The target was the transposase IS204/IS1001/IS1096/IS1165 zinc-finger domain-containing protein.

Target sequence: MPAISYRGRAHPYLENKIPTLDDADGLGQFVRAGCGRCKTIRFHRPAEIRELIGQNIHILHLQGRFRCDQCGAKEYMTVEFKTLLAREIPGLVVRELVEVQWVKKPLWRDRRL

Starting nanobody, numbered sequentially along the chain: EVQLVESGGGLVRAGGSLRLSCAASLRTSDYRIYLMGWFRQDPGKEREFVAAIDWSGGSTSYPDSVKGRFTISKDNARNAVYLQMNNLKPEDTAVYYCAVLLRRRDNNSWILYWGQGTQVTVSS

Predicted starting complex, target first:
Amino acid sequence: MPAISYRGRAHPYLENKIPTLDDADGLGQFVRAGCGRCKTIRFHRPAEIRELIGQNIHILHLQGRFRCDQCGAKEYMTVEFKTLLAREIPGLVVRELVEVQWVKKPLWRDRRL
Amino acid sequence: EVQLVESGGGLVRAGGSLRLSCAASLRTSDYRIYLMGWFRQDPGKEREFVAAIDWSGGSTSYPDSVKGRFTISKDNARNAVYLQMNNLKPEDTAVYYCAVLLRRRDNNSWILYWGQGTQVTVSS
Repeated sequence: MPAISYRGRAHPYLENKIPTLDDADGLGQFVRAGCGRCKTIRFHRPAEIRELIGQNIHILHLQGRFRCDQCGAKEYMTVEFKTLLAREIPGLVVRELVEVQWVKKPLWRDRRL
Repeated sequence: EVQLVESGGGLVRAGGSLRLSCAASLRTSDYRIYLMGWFRQDPGKEREFVAAIDWSGGSTSYPDSVKGRFTISKDNARNAVYLQMNNLKPEDTAVYYCAVLLRRRDNNSWILYWGQGTQVTVSS
């Protein structure tokens, strides 16, 4: 099965060359999500993104998982695994994962008796 | 800080060829290109990997759906990548996006940029 056929995963060869959320977490990096249109910036912890998505994905597929909370668009999003200097961390605003909520979406099918 | 300029898309009959180009304009020396590649997207679907080339070693990667028909190449001096698409089929119709993965020289920071996309349409 090609590795790219599920949830935007890259081809297996390519996965060995591209950083993942687990790589970023192991290096103490942050995920910086920016909107090029609105100029908004959000910082996330890689481990919390990993928990939300439920799998270890690489940076190439993260852009598709972010949407600007001002304009709603995905196409202007930039994603960075960023190492911050120690002096940059005090006072940093991090968007924290509080909970994941589940809503029911019914799927119906007609069946002839 | 980074601009990607894509070109070369268009309309072509099945069996034909197109060559896509993408040039990256880096405004600072703080980053180096680690990898460039091409993805494509049908409406309502996630982007599909098409081709990638690693910047230092030149190793290439393709999915089976395009292997043997598409060739990615690079020009390091121009910070450009090219996709030669041969024996095109209607199922190759999509918007093609260039991607560049940059690595910061002084630490392990990584940043991904995407192009605006270029339409490729293959008619029967």

Every structure and binding outcome here came from prediction, and none was measured.

For predicted binding to the target, the first step, L101T/Y113F, was strongly detrimental. In the binder's CDR3, L101 had rested against target I18 and Y113 against target T78. The substitutions shortened one side chain and took a hydroxyl from the other. The variant could not be placed reliably on the target, and neither change could be singled out, so the starting design remained the current lead.

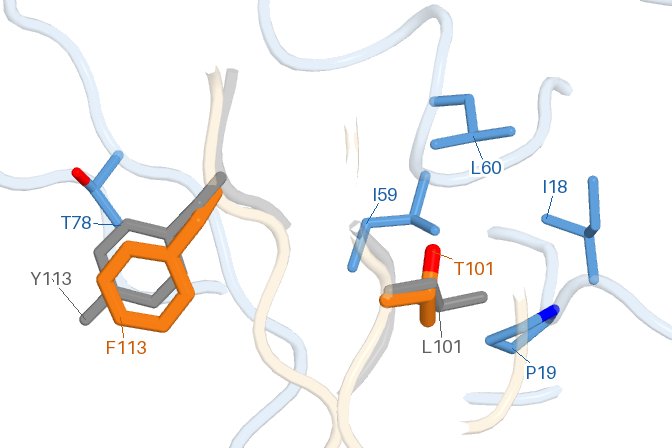
L101T/Y113F near target I18 and T78, with old side chains in gray, new ones in orange and target residues in blue. Only one of the repeated predictions is pictured each time, with dashes for its possible hydrogen bonds; only those that persist from model to model count as bonds in the text.

Computationally, the binder carrying S109N/I111F bound very unfavorably compared with the current lead. CDR3 residue S109 had hydrogen-bonded to the backbone of target T83, while I111 lay against target E80. Both replacements were larger and may have crowded this stretch, but no dependable complex emerged to show it. The pair was dropped.

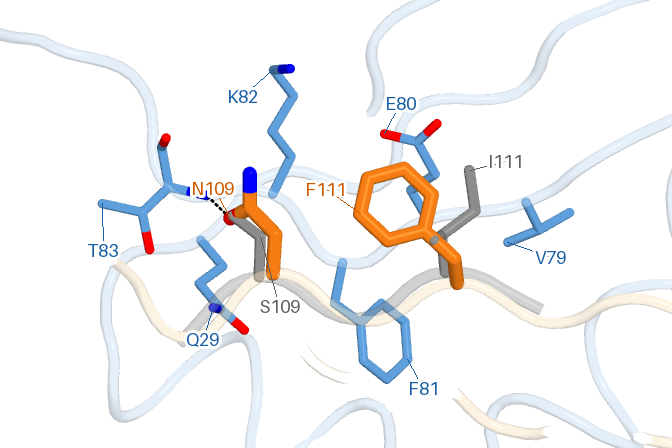
S109N/I111F beside target E80, K82 and T83.

Given S109Y/L112V, the model expected greatly diminished binding. Besides replacing the small serine with a ring, this step shortened CDR3 residue L112, which had touched target I59 and L60 and shared a backbone hydrogen bond with target V79. Either substitution might have disturbed the loop's fit. The binding mode became uncertain, and the lead stood.

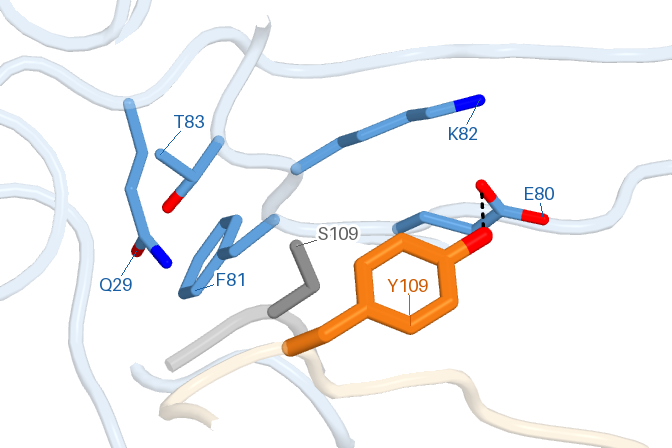
S109Y among target Q29, K82 and T83.

For modelled binding, S109N/I111T was detrimental. The binder's original contacts with target T83 and E80 again gave way to an unresolved pose. The penalty was milder than with S109N/I111F, suggesting that threonine was easier to accommodate than phenylalanine at 111. This pair was also discarded.

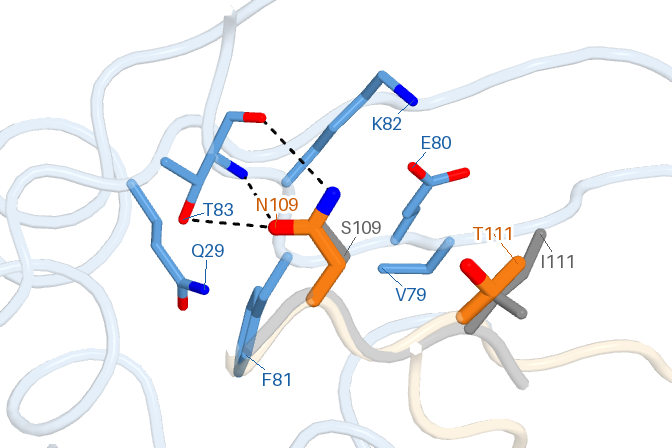
S109N/I111T beside target E80, K82 and T83.

In the calculation, the binder carrying A52L bound favorably compared with the current lead. Alanine at this CDR2 position had only grazed target L14, whereas leucine reached both L14 and L60 of the target. The binder's framework residue F49 lost its own contact with L14, but the longer nonpolar side chain probably filled the space by these two leucines better. This variant became the lead.

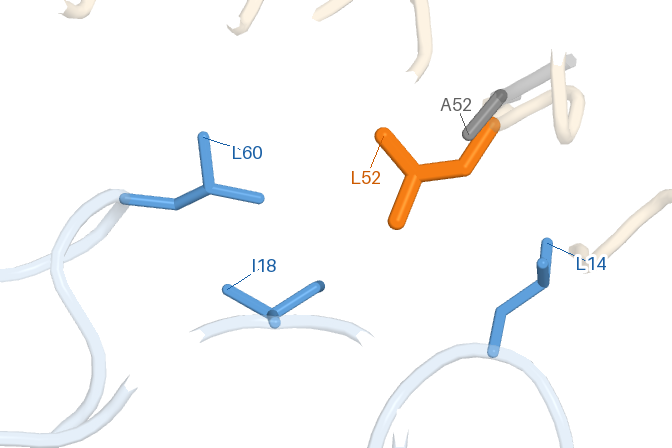
A52L with target L14, I18 and L60.

Given S109R, the model expected sharply diminished binding. The serine's hydrogen bond to the backbone of target T83 was replaced by no identifiable contact, as the complex was no longer well defined. Because the substitution came alone, the loss could be assigned to position 109. Arginine's length, or its positive charge near target K82, was a plausible cause. It was not kept.

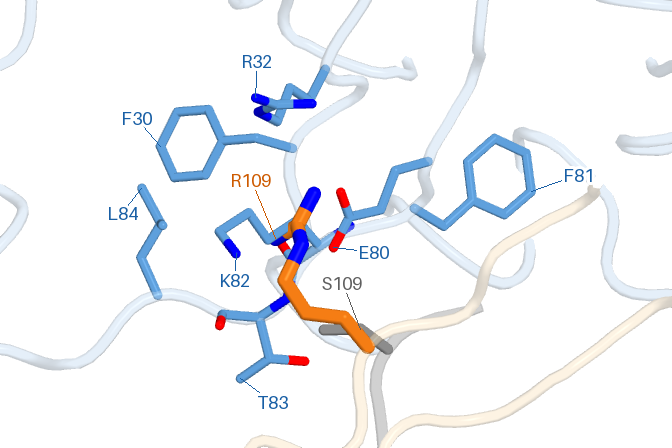
S109R, laid onto the earlier design's pose, near target R32, K82 and T83.

For predicted binding, S109D was beneficial. Aspartate preserved the serine's bond to the backbone of target T83, added hydrogen bonds to the target's Q29 and T83 side chains, and packed against K82 and T83. Binder N108 and L112 also picked up contacts with target L27 and I59, respectively. A short, negatively charged acceptor appeared to suit this polar site, and S109D joined the lead.

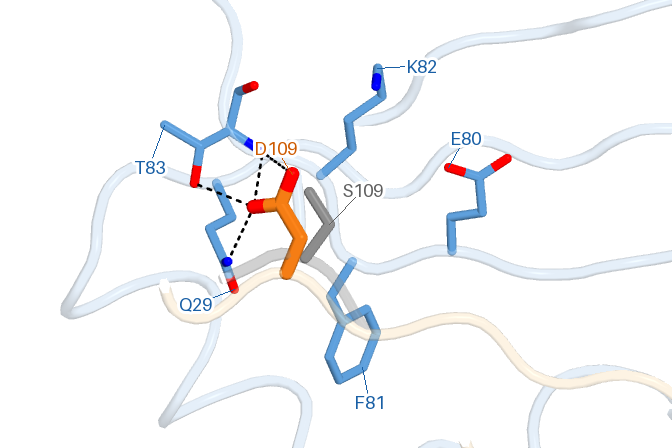
S109D among target Q29, K82 and T83.

Computationally, the binder carrying L112Q bound more favorably than the current lead. Glutamine retained leucine's contacts with target I59 and L60 and the backbone bond to target V79, and now packed against V79 too. The binder also shifted. Its Y31 gained a hydrogen bond to target E80, its E46 a salt bridge to target R65, and its L101 a contact with target I18. In exchange, binder Y34, F49 and S59 lost interactions with target K17, A10 and Y13, respectively. The benefit may have come from this repositioning as much as from glutamine's own contacts. The substitution was carried forward.

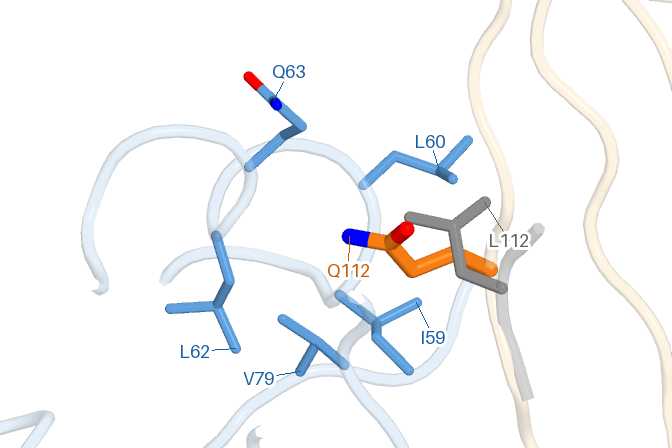
L112Q with target I59, L60 and V79.

Given R103K/W110F, the model expected improved binding. Neither arginine nor lysine at CDR3 position 103 touched the target consistently. At 110, phenylalanine kept tryptophan's contact with target P19 and its backbone bond to target F81, but no longer packed against F81. Binder L101 gained a contact with target I59. The smaller ring may have let the loop settle, although neither substitution was tested alone. Both entered the lead.

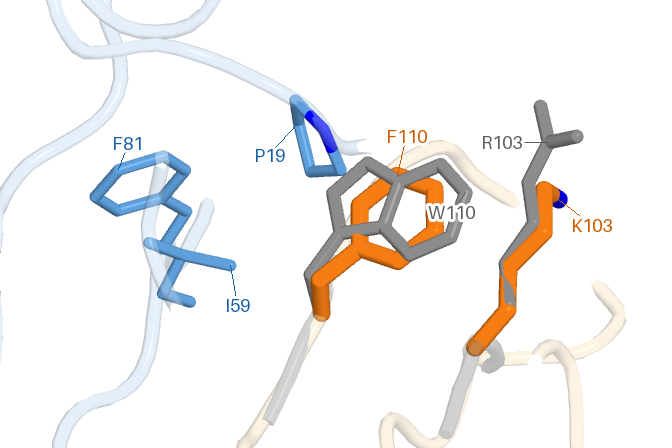
R103K/W110F, with target P19, I59 and F81.

For computed binding, A99G/D109N was detrimental. Glycine removed the faint contact between CDR3 residue A99 and target L60. Asparagine still bonded to target T83 and touched K82, but lost aspartate's hydrogen bond to target Q29 and its packing on T83. Binder R47 and F49 also lost packing against target Q63 and P12. Removing a negative charge from beside target E80 evidently did not compensate, though glycine's flexibility could also have contributed. The lead was unchanged.

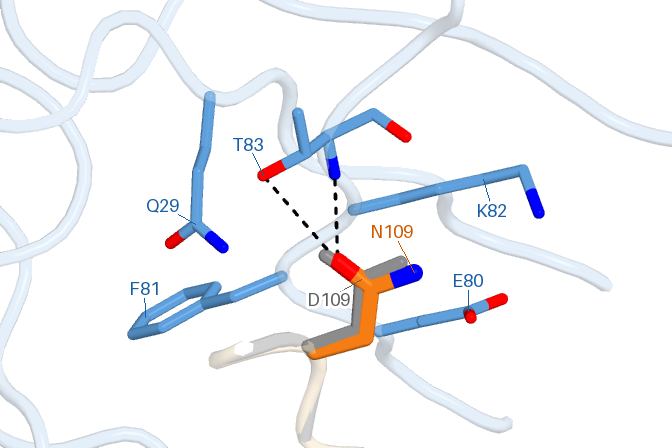
D109N near target Q29, E80, K82 and T83.

In the prediction, the binder carrying I111F bound unfavorably compared with the current lead. Phenylalanine maintained isoleucine's contact with target E80 and also reached target T78, while binder R47 stopped packing against target Q63. The ring may have nudged the binder out of its preferred fit, so touching more of the target locally was no advantage. Isoleucine stayed.

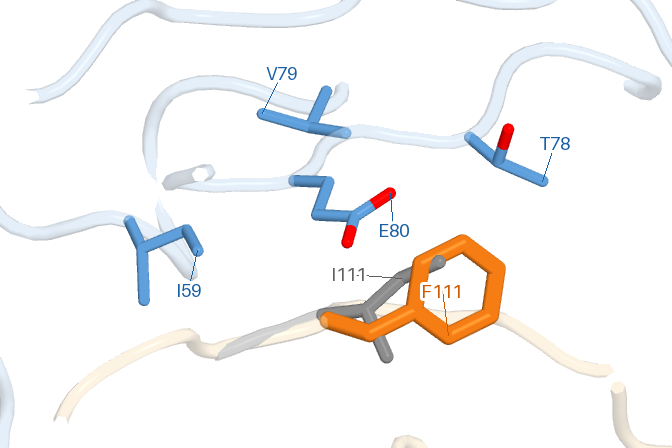
I111F beside target T78 and E80.

Given F110E, the model expected severely diminished binding. Phenylalanine had covered target P19 while its backbone paired with target F81; with glutamate, no credible pose was found. Since both tryptophan and phenylalanine had been accommodated, the likely problem was exchanging an aromatic surface for a charge in a nonpolar spot. The substitution was rejected.

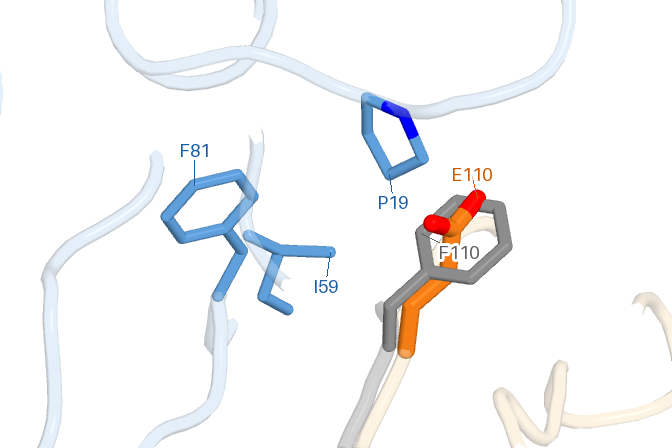
F110E near target P19, I59 and F81.

For predicted binding, L101W/I111F was highly detrimental. Binder L101 had been nestled against target I18 and I59, and I111 against target E80, but the variant had no settled position. I111F alone had cost less and preserved a pose, suggesting that tryptophan at 101 added to the damage, perhaps through its bulk. Neither was retained.

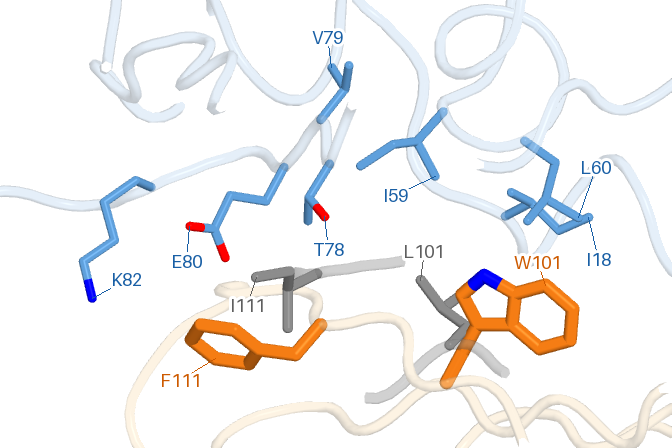
L101W/I111F with target I18, I59, T78 and E80.

Computationally, the binder carrying T60L bound comparably to the current lead. Threonine and leucine at this CDR2 position both merely brushed target L14, so the added nonpolar surface probably had little to bury against. Binder L101 gained a contact with target P19 without evident benefit, and the lead kept its threonine.

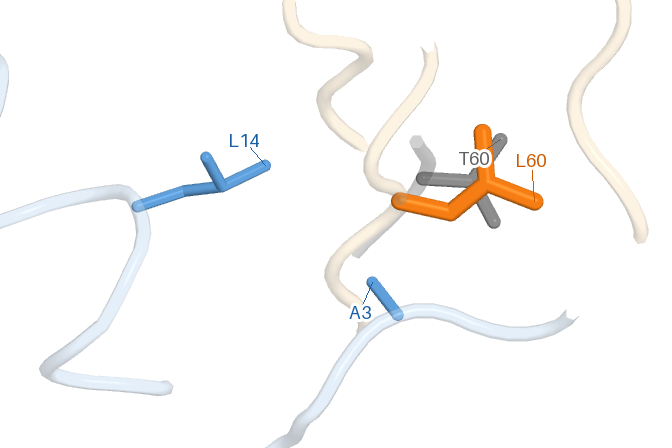
T60L with target A3 and L14.

Given S61L, the model expected diminished binding. Serine and leucine at this CDR2 position both packed against target L14. With leucine, however, binder F49, L52 and L101 lost their contacts with target P12, L14 and I18, respectively. The larger side chain seemed to displace useful packing nearby, and serine was retained.

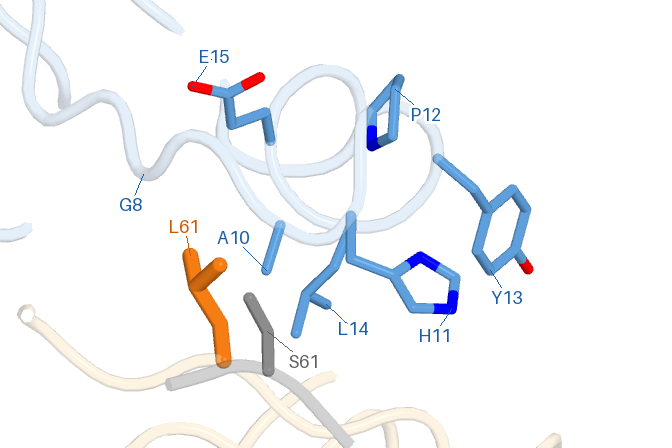
S61L beside target P12, Y13, L14 and E15.

For modelled binding, L52A/Q112L, which restored two starting residues, was detrimental. Alanine largely gave up leucine's contact with target L14. Leucine at 112 kept the backbone bond to target V79 and touched target L60, but lost glutamine's packing on I59 and V79 and a backbone hydrogen bond to target T78. The pose moved, and binder S59 regained target Y13, while binder F39, E46 and F49 lost target L60, R65 and P12, respectively. This agreed with the separate gains from A52L and L112Q, and both stayed.

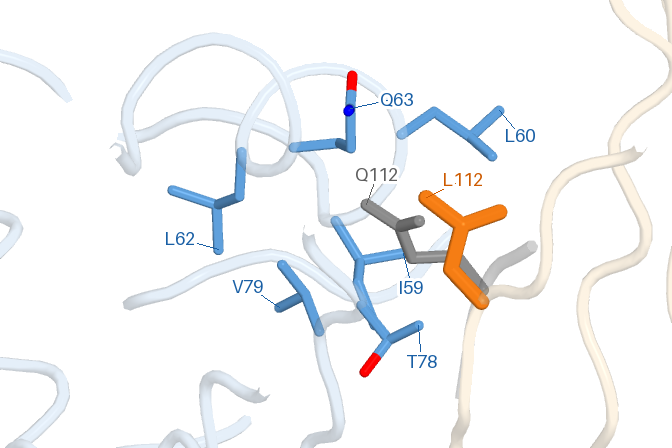
Q112L with target I59, L60, T78 and V79.

The best design overall carried A52L/R103K/S109D/W110F/L112Q. Its interface was modelled with confidence, and it was predicted to bind far better than the starting nanobody.

Final sequence: EVQLVESGGGLVRAGGSLRLSCAASLRTSDYRIYLMGWFRQDPGKEREFVALIDWSGGSTSYPDSVKGRFTISKDNARNAVYLQMNNLKPEDTAVYYCAVLLKRRDNNDFIQYWGQGTQVTVSS

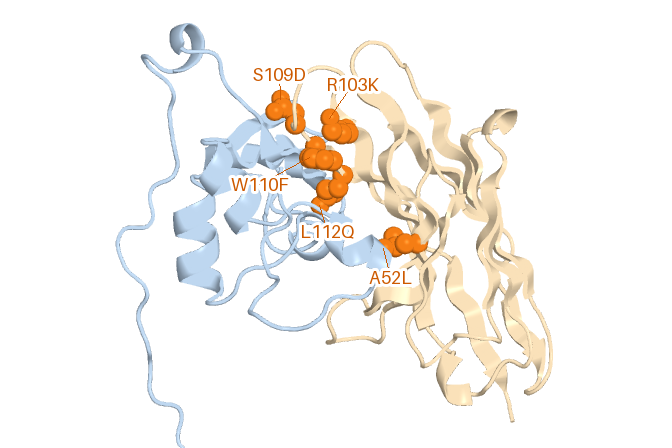
The whole final complex, with the target in pale blue, the binder in pale orange and side chains that differ from the start as orange spheres.

Against this target, the predictions favored a CDR3 whose residues 109 to 113 ran along target T78 to T83, held by backbone bonds from binder 110 to F81 and from binder 112 to V79. They preferred aspartate at 109 to engage target Q29 and T83, an aromatic ring at 110 over target P19, isoleucine over phenylalanine at 111, and glutamine over leucine at 112. The target's nonpolar L14, I18 and I59 were well served by leucines at binder 52 and 101, with a small serine at 61. Binder F39 and W114 covered target L60, and salt bridges from binder D54 and E46 to target K17 and R65 completed the modelled interface, though these four positions were never varied. The predictions argued against arginine at 109, glutamate at 110, and added bulk at 61, 111 and probably 101. Enlarging a side chain helped where there appeared to be room, as at 52, and was disfavored where it cost contacts elsewhere.